# Side chain by side chain: a minibinder for a DUF806 family protein

The starting design is a helical minibinder of 82 residues that rests its first and third helices against the target, a DUF806 family protein.

Target sequence: MIDVQEDLFDRLYFFAQDELGFDTYDSLPRDGTKYPFVEIAETDLVSADLKNAYSGAITQTINVWGDQDMRFLIGKMMNQLCVNRINSDHYTFNLKNIQKRILLDSSVPNTRLFHGILTLEFNYTKGRI

Starting binder: HVSREELRRRMIERSRRQVARDLDLSPEKRAVVAELIEETFNATGRVRALIRFLRGVARVADLPEAEFRAAARRIRAETIAQ

Modelled complex:
Amino acid sequence: MIDVQEDLFDRLYFFAQDELGFDTYDSLPRDGTKYPFVEIAETDLVSADLKNAYSGAITQTINVWGDQDMRFLIGKMMNQLCVNRINSDHYTFNLKNIQKRILLDSSVPNTRLFHGILTLEFNYTKGRI
Amino acid sequence: HVSREELRRRMIERSRRQVARDLDLSPEKRAVVAELIEETFNATGRVRALIRFLRGVARVADLPEAEFRAAARRIRAETIAQ
Repeated sequence: MIDVQEDLFDRLYFFAQDELGFDTYDSLPRDGTKYPFVEIAETDLVSADLKNAYSGAITQTINVWGDQDMRFLIGKMMNQLCVNRINSDHYTFNLKNIQKRILLDSSVPNTRLFHGILTLEFNYTKGRI
Repeated sequence: HVSREELRRRMIERSRRQVARDLDLSPEKRAVVAELIEETFNATGRVRALIRFLRGVARVADLPEAEFRAAARRIRAETIAQ
């Protein structure tokens, strides 16, 4: 059975790339990568009931990067990434909390980038057999 | 709802199209990579492993075919071991 953290990553990656059509990565890509793009970043297991393995809470950080002209575009992309429910063979994920931030990033010399930070918290239940 | 098997199929096909579109590989190199994509995903069952494999293959795309084949096979083995 796939681990809940791996299943969430796979489903969000697939959603972003296949359904939304975004350029999607699992880590910050090389310089010269075209904007905008999405990074499916850290997955954190927030809690699991050891006596009840049927449920828990899990958080996914998603980064959306854009150039200086793309602030509104990345905001729209972040909204599209807020999927309310994900059903997989093994888990059902229900969105419970959303945190959004858009920051100006100057880590690349002489370049202004917008960095959207989306944090999605899901409650999950272990699916049927 | 997309089953794990359907996700597998779509990820493999999309990765093959991405290689054909984004990497300048000979037909022989593309055939090798297409096979290794499927093998990597079948062995790991993880999207992240496939991404790592593709990133590694891109780094060696310029090698002559024989060296490319050997390097791509090493990258697959390293990816599966992770």

The binder's helix 1 covers the target's Y13 and F14, while helix 3 lies against F9 and Y13. Around this aromatic patch, binder arginines pair with the target's acidic E6, D7, D10, D18 and D26.

Nothing here is measured: every structure and outcome is a computed prediction. Each step mutates the best design so far, and only improvements carry forward.

## Step 1: R46Y

The binder's R46 sits in the loop before helix 3 and forms a salt bridge with the target's E6. With R46Y applied, predicted binding is reduced. The variant has no reliable bound arrangement, perhaps because tyrosine cannot replace the charge pairing.

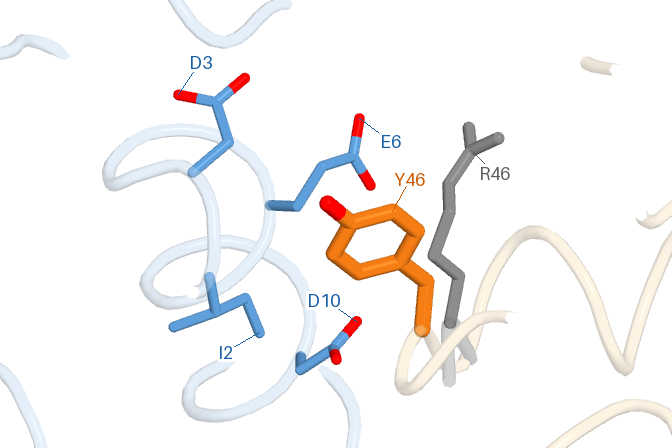
R46Y near the target's I2, D3, E6 and D10, with the old side chain in gray, the new one in orange and target residues in blue. Throughout, dashed lines are the polar contacts of just the one model drawn; the description keeps to bonds found in a majority of the models.

## Step 2: I51V

On binder helix 3, I51 nestles against the target's F9, Y13 and D26. I51V sends predicted binding sharply downward. The binder's placement becomes uncertain, and a plausible reason is that valine, one carbon smaller, cannot reach far enough across the interface.

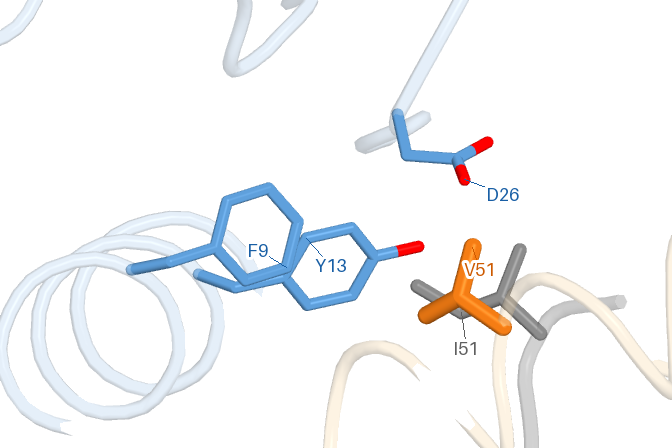
I51V beside the target's F9, Y13 and D26.

## Step 3: R52M

The neighboring binder residue, R52, only grazes the target's D26. After R52M, the binder is expected to show a large loss in affinity. No convincing complex emerges. So faint a contact hardly explains this, though positive charge may help near an acidic surface.

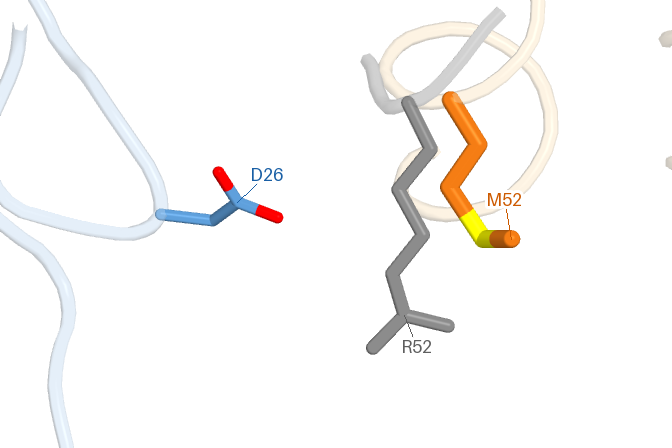
R52M near the target's D26.

## Step 4: R14E

R14, on binder helix 1, makes a hydrogen bond to the target's Q17 and a salt bridge with D18. R14E greatly loosens the binder's modelled grip. The new contacts cannot be placed with confidence, but glutamate would probably repel D18.

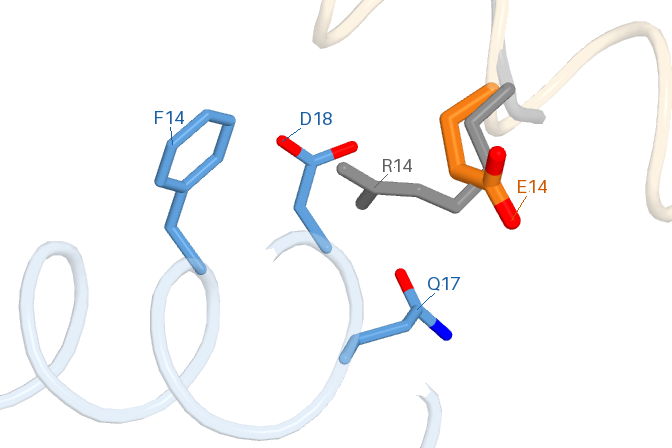
R14E laid onto the earlier design's pose, with the target's F14, Q17 and D18.

## Step 5: R14S

The same binder arginine, lying against the target's Q17 and D18, now becomes serine. With R14S applied, predicted binding is greatly enhanced, and the mutation is kept.

Serine only brushes those two residues, and the binder's R10 loses its salt bridge to D18, so the contacts offer no obvious explanation. A small, neutral side chain may let the helix settle more comfortably than either long, charged one.

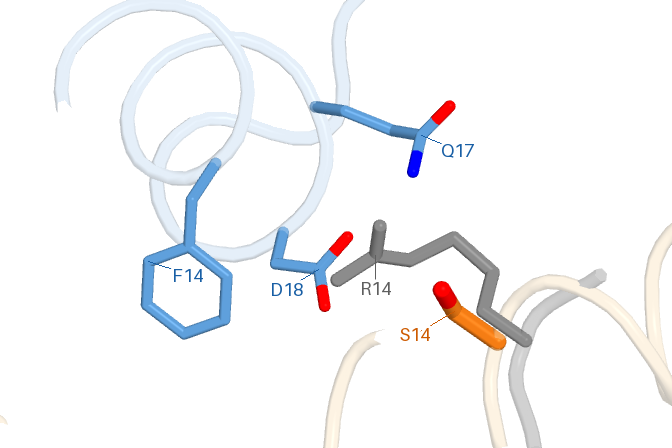
R14S facing the target's F14, Q17 and D18.

## Step 6: I51Q

Glutamine replaces the binder's I51, which touches the target's F9, Y13 and D26. Predicted binding moves upward, and I51Q joins R14S.

Q51 stays against Y13 and D26 and adds a hydrogen bond to Y13, suggesting that this site suits length with a polar tip. Elsewhere, the binder's S14 settles against the target's Q17, and binder R21 meets the target's D23 and hydrogen-bonds to Y25.

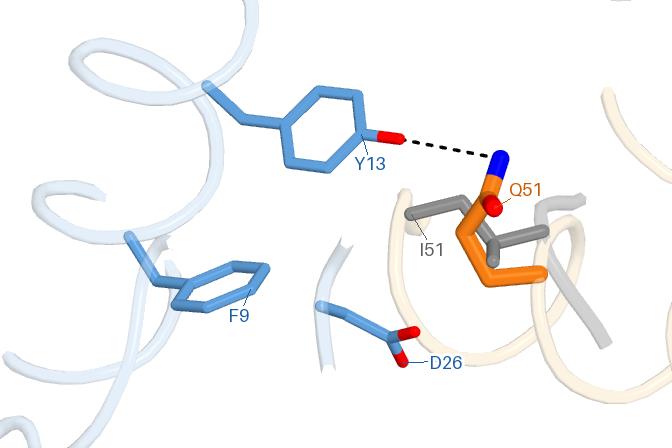
I51Q among the target's F9, Y13 and D26.

## Step 7: R55H

Farther along binder helix 3, R55 forms a salt bridge with the target's D26 and a hydrogen bond to S27. After R55H, computed affinity falls far below that of the best design so far.

Histidine manages only a hydrogen bond to D26, and the binder's R46 loses a salt bridge to the target's D10. Shorter and mostly neutral, histidine probably lacks the necessary reach and charge.

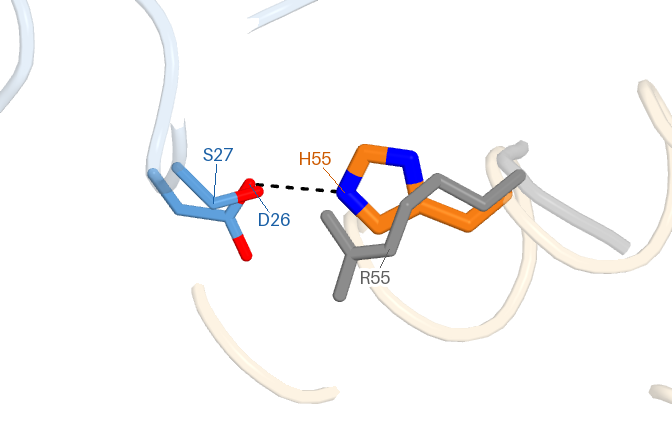
R55H beside the target's D26 and S27.

## Step 8: R4E/L7Y

Early in binder helix 1, R4 now sits near a like charge, the target's R11, while L7 leans on the target's R11 and F14. R4E/L7Y tightens the predicted grip, and both mutations carry forward.

E4 forms a salt bridge with R11, although it lies near the target's acidic D89. Y7 keeps leucine's partners, and the binder's V2 loses a backbone hydrogen bond to R11. Turning repulsion into attraction may help, as may the broader aromatic surface, but their contributions cannot be separated.

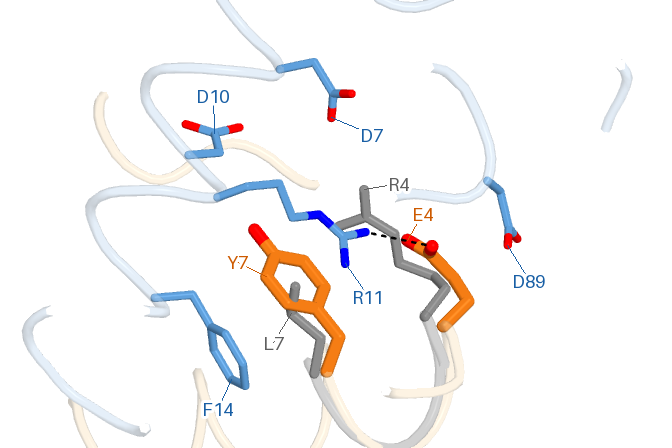
R4E/L7Y with the target's D7, D10, R11, F14 and D89.

## Step 9: R48P/A58Q

On binder helix 3, R48 pairs with the target's E6 and rests on F9, while A58 has no lasting contact. With R48P/A58Q applied, binding is predicted to be much reduced.

No dependable bound structure results. Proline removes a charge and may distort the helix, although this step alone cannot assign the loss to either mutation.

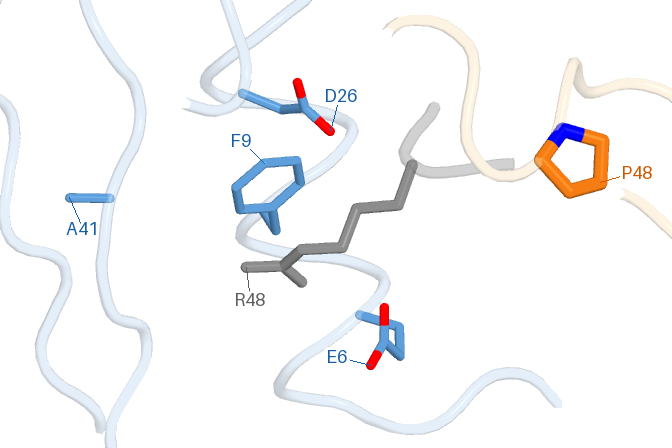
R48P laid onto the earlier design's pose, with the target's E6, F9, D26 and A41.

## Step 10: Q51H

The binder's Q51 touches the target's Y13 and D26, with a hydrogen bond to the tyrosine. For Q51H, the direction of predicted binding is downward.

Histidine keeps these local contacts, but binder S14 eases away from target Q17, and binder R21 loses its packing on target D23 and its hydrogen bond to Y25. The rigid ring may shift how the whole binder sits.

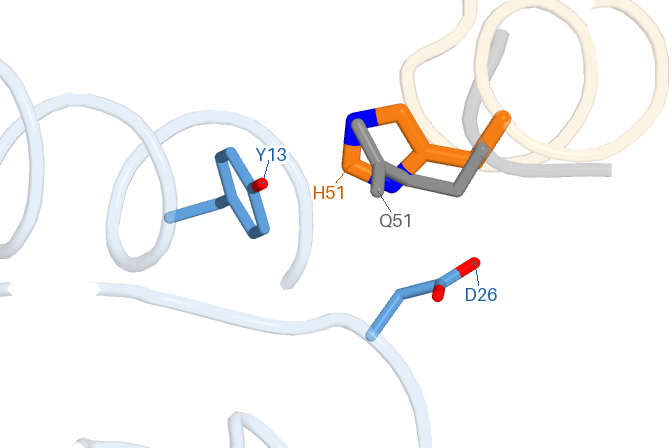
Q51H against the target's Y13 and D26.

## Step 11: R10F

R10, on binder helix 1, lies against the target's F14 and D18, hydrogen-bonds to the D18 backbone and pairs with E19. After R10F, expected affinity is about level with the best design so far, so the mutation is dropped. Phenylalanine retains only the F14 contact, suggesting that the polar links add little or that aromatic packing compensates.

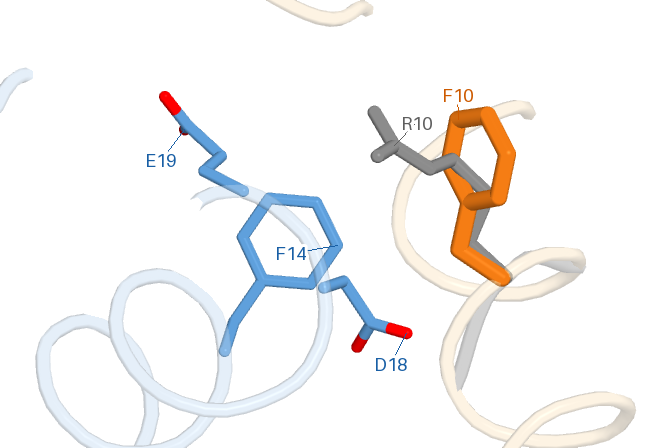
R10F with the target's F14, D18 and E19.

## Step 12: R17H

Also on binder helix 1, R17 just skims the target's D18. R17H leaves the modelled grip about as it was. Histidine finds no stable partner, and binder D22 loses a backbone hydrogen bond to target R30, apparently at little cost.

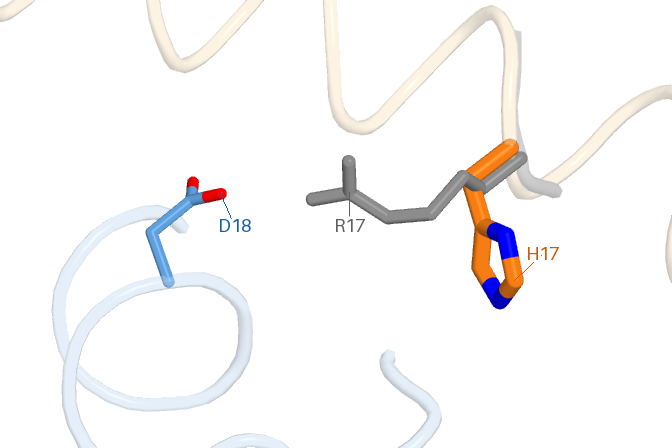
R17H near the target's D18.

## Step 13: G45P/I80V

The binder's loop residue G45 lightly touches the target's D10, while I80, on helix 4, makes no persistent contact. With G45P/I80V applied, predicted binding is roughly maintained. Proline still only grazes D10 and valine remains unengaged, consistent with both positions being peripheral.

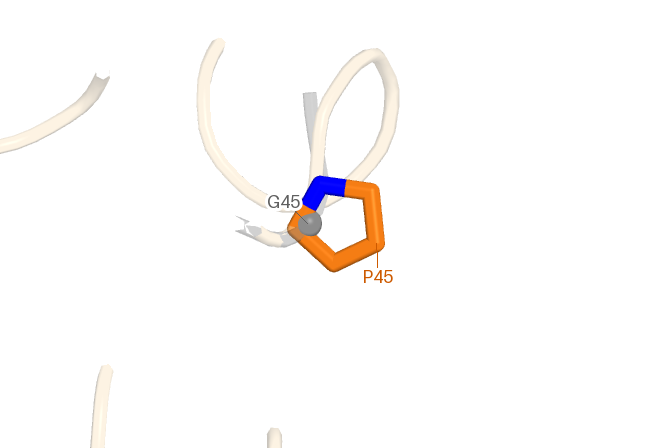
G45P, with no target residue close enough to draw.

## Step 14: R16K

R16, on binder helix 1, has no regular partner on the target. R16K moves predicted binding neither clearly up nor down. Lysine also lacks a partner and preserves the charge, which probably explains the tolerance. The binder's H1 gains contact with the target's S88, without evident benefit.

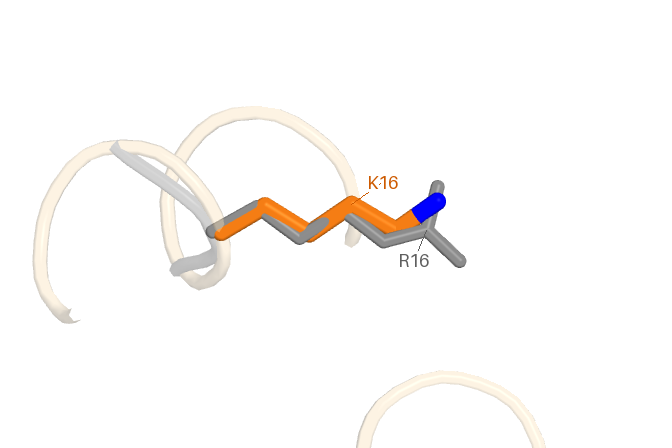
R16K, with no target residue near enough to show.

## Step 15: A58Q

The binder's A58, which has no consistent target contact, now changes alone. After A58Q, computed affinity stays about the same. Glutamine barely reaches the target's R30. This points to R48P as the likely source of the loss in step 9.

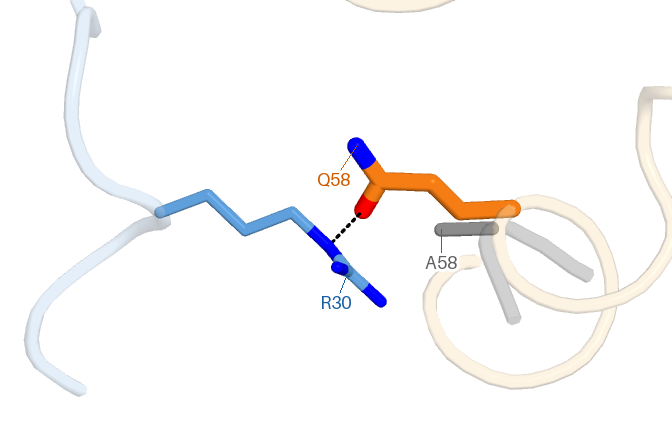
A58Q near the target's R30.

## Step 16: R10K

Lysine replaces the binder's R10, which contacts the target's F14, D18 and E19. The predicted grip is essentially unchanged. Like phenylalanine, lysine keeps only the F14 contact, strengthening the inference that this position's polar links are dispensable.

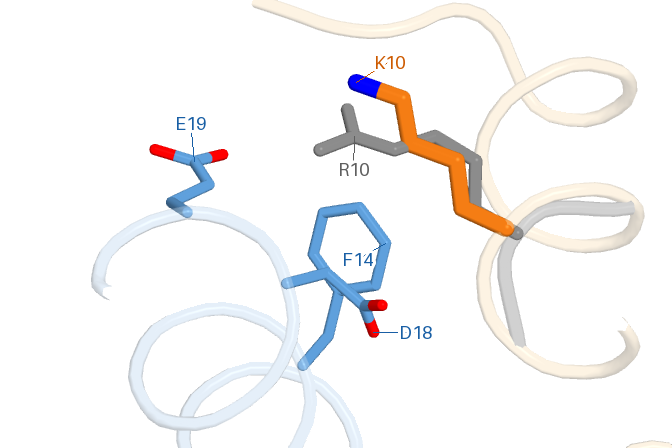
R10K with the target's F14, D18 and E19.

## Step 17: R21P

Late in binder helix 1, R21 forms a salt bridge with the target's D23 and a hydrogen bond to Y25. With R21P applied, predicted binding is greatly reduced.

Proline holds no steady contact, binder D22 lets go of target Y25, and binder S14 no longer rests on target Q17. Proline probably disturbs the helix as well as removing arginine's interactions.

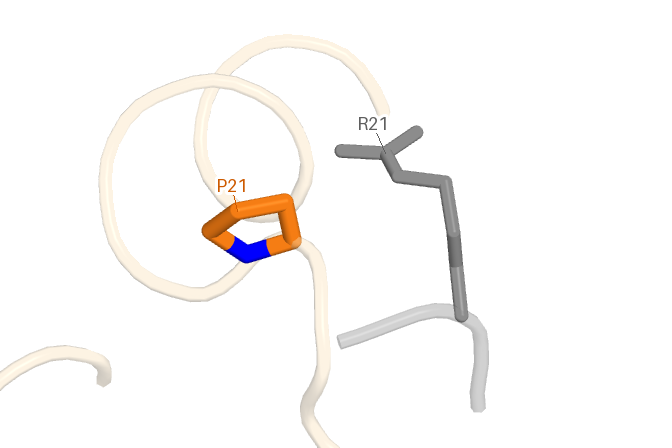
R21P, with the old binder laid onto the new pose and no target residue close enough to draw.

## Step 18: R48W

Tryptophan replaces the binder's R48, which pairs with the target's E6 and lies against F9. R48W shifts predicted binding downward.

The new ring merely brushes the target's D10. Binder R46 trades packing on target I2 for D10, and binder V47 loses target F9. A bulky, neutral ring seems a poor substitute for a flexible, charged chain here.

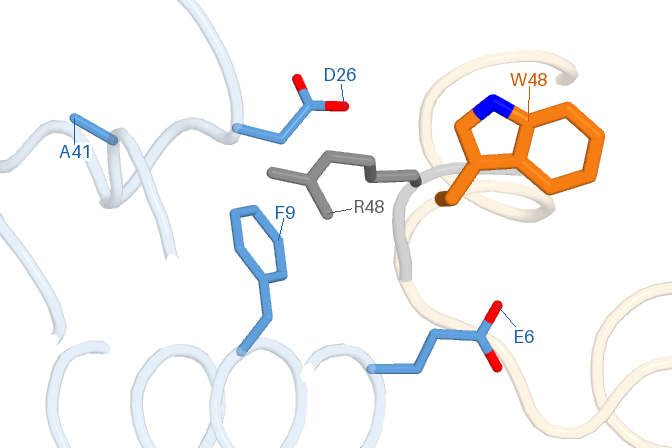
R48W with the target's E6, F9, D26 and A41.

## The resulting design

The best design overall comes from step 8 and carries R4E/L7Y/R14S/I51Q. Its interface is modelled with confidence, and its predicted binding is far better than that of the starting design.

Final sequence: HVSEEEYRRRMIESSRRQVARDLDLSPEKRAVVAELIEETFNATGRVRALQRFLRGVARVADLPEAEFRAAARRIRAETIAQ

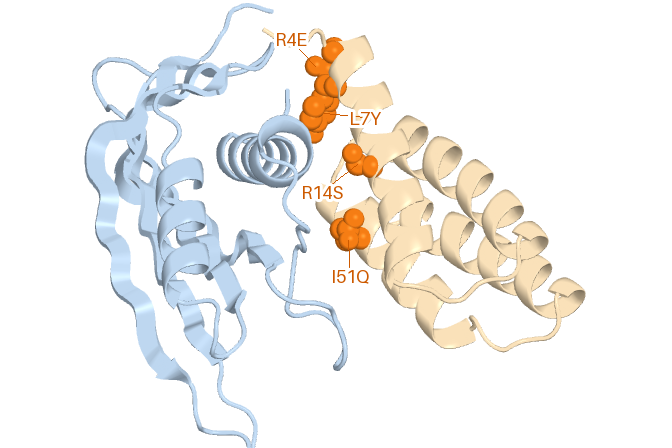
The final complex, with the target in pale blue, the binder in pale orange and side chains that differ from the start as orange spheres.

## What this target wants from a binder

The predictions favor covering the target's aromatic F9, Y13 and F14, here with the binder's Y7, M11 and V47, although the last two are never varied. Around that patch, they favor long, positive side chains: binder R46 and R48 at target E6, R55 at D26, and R21 at D23. The binder's R52 also seems worth keeping despite its light contact. Opposite the target's R11, they favor glutamate at binder position 4, tested only together with Y7.

Binder position 14 does best with small, neutral serine, and position 51 with flexible, polar glutamine. Positions 10, 16, 17, 45, 58 and 80 tolerate the substitutions tried.

The predictions argue against an acid at binder position 14, valine or histidine at 51, proline at 21 and probably 48, and trading the key arginines for neutral side chains.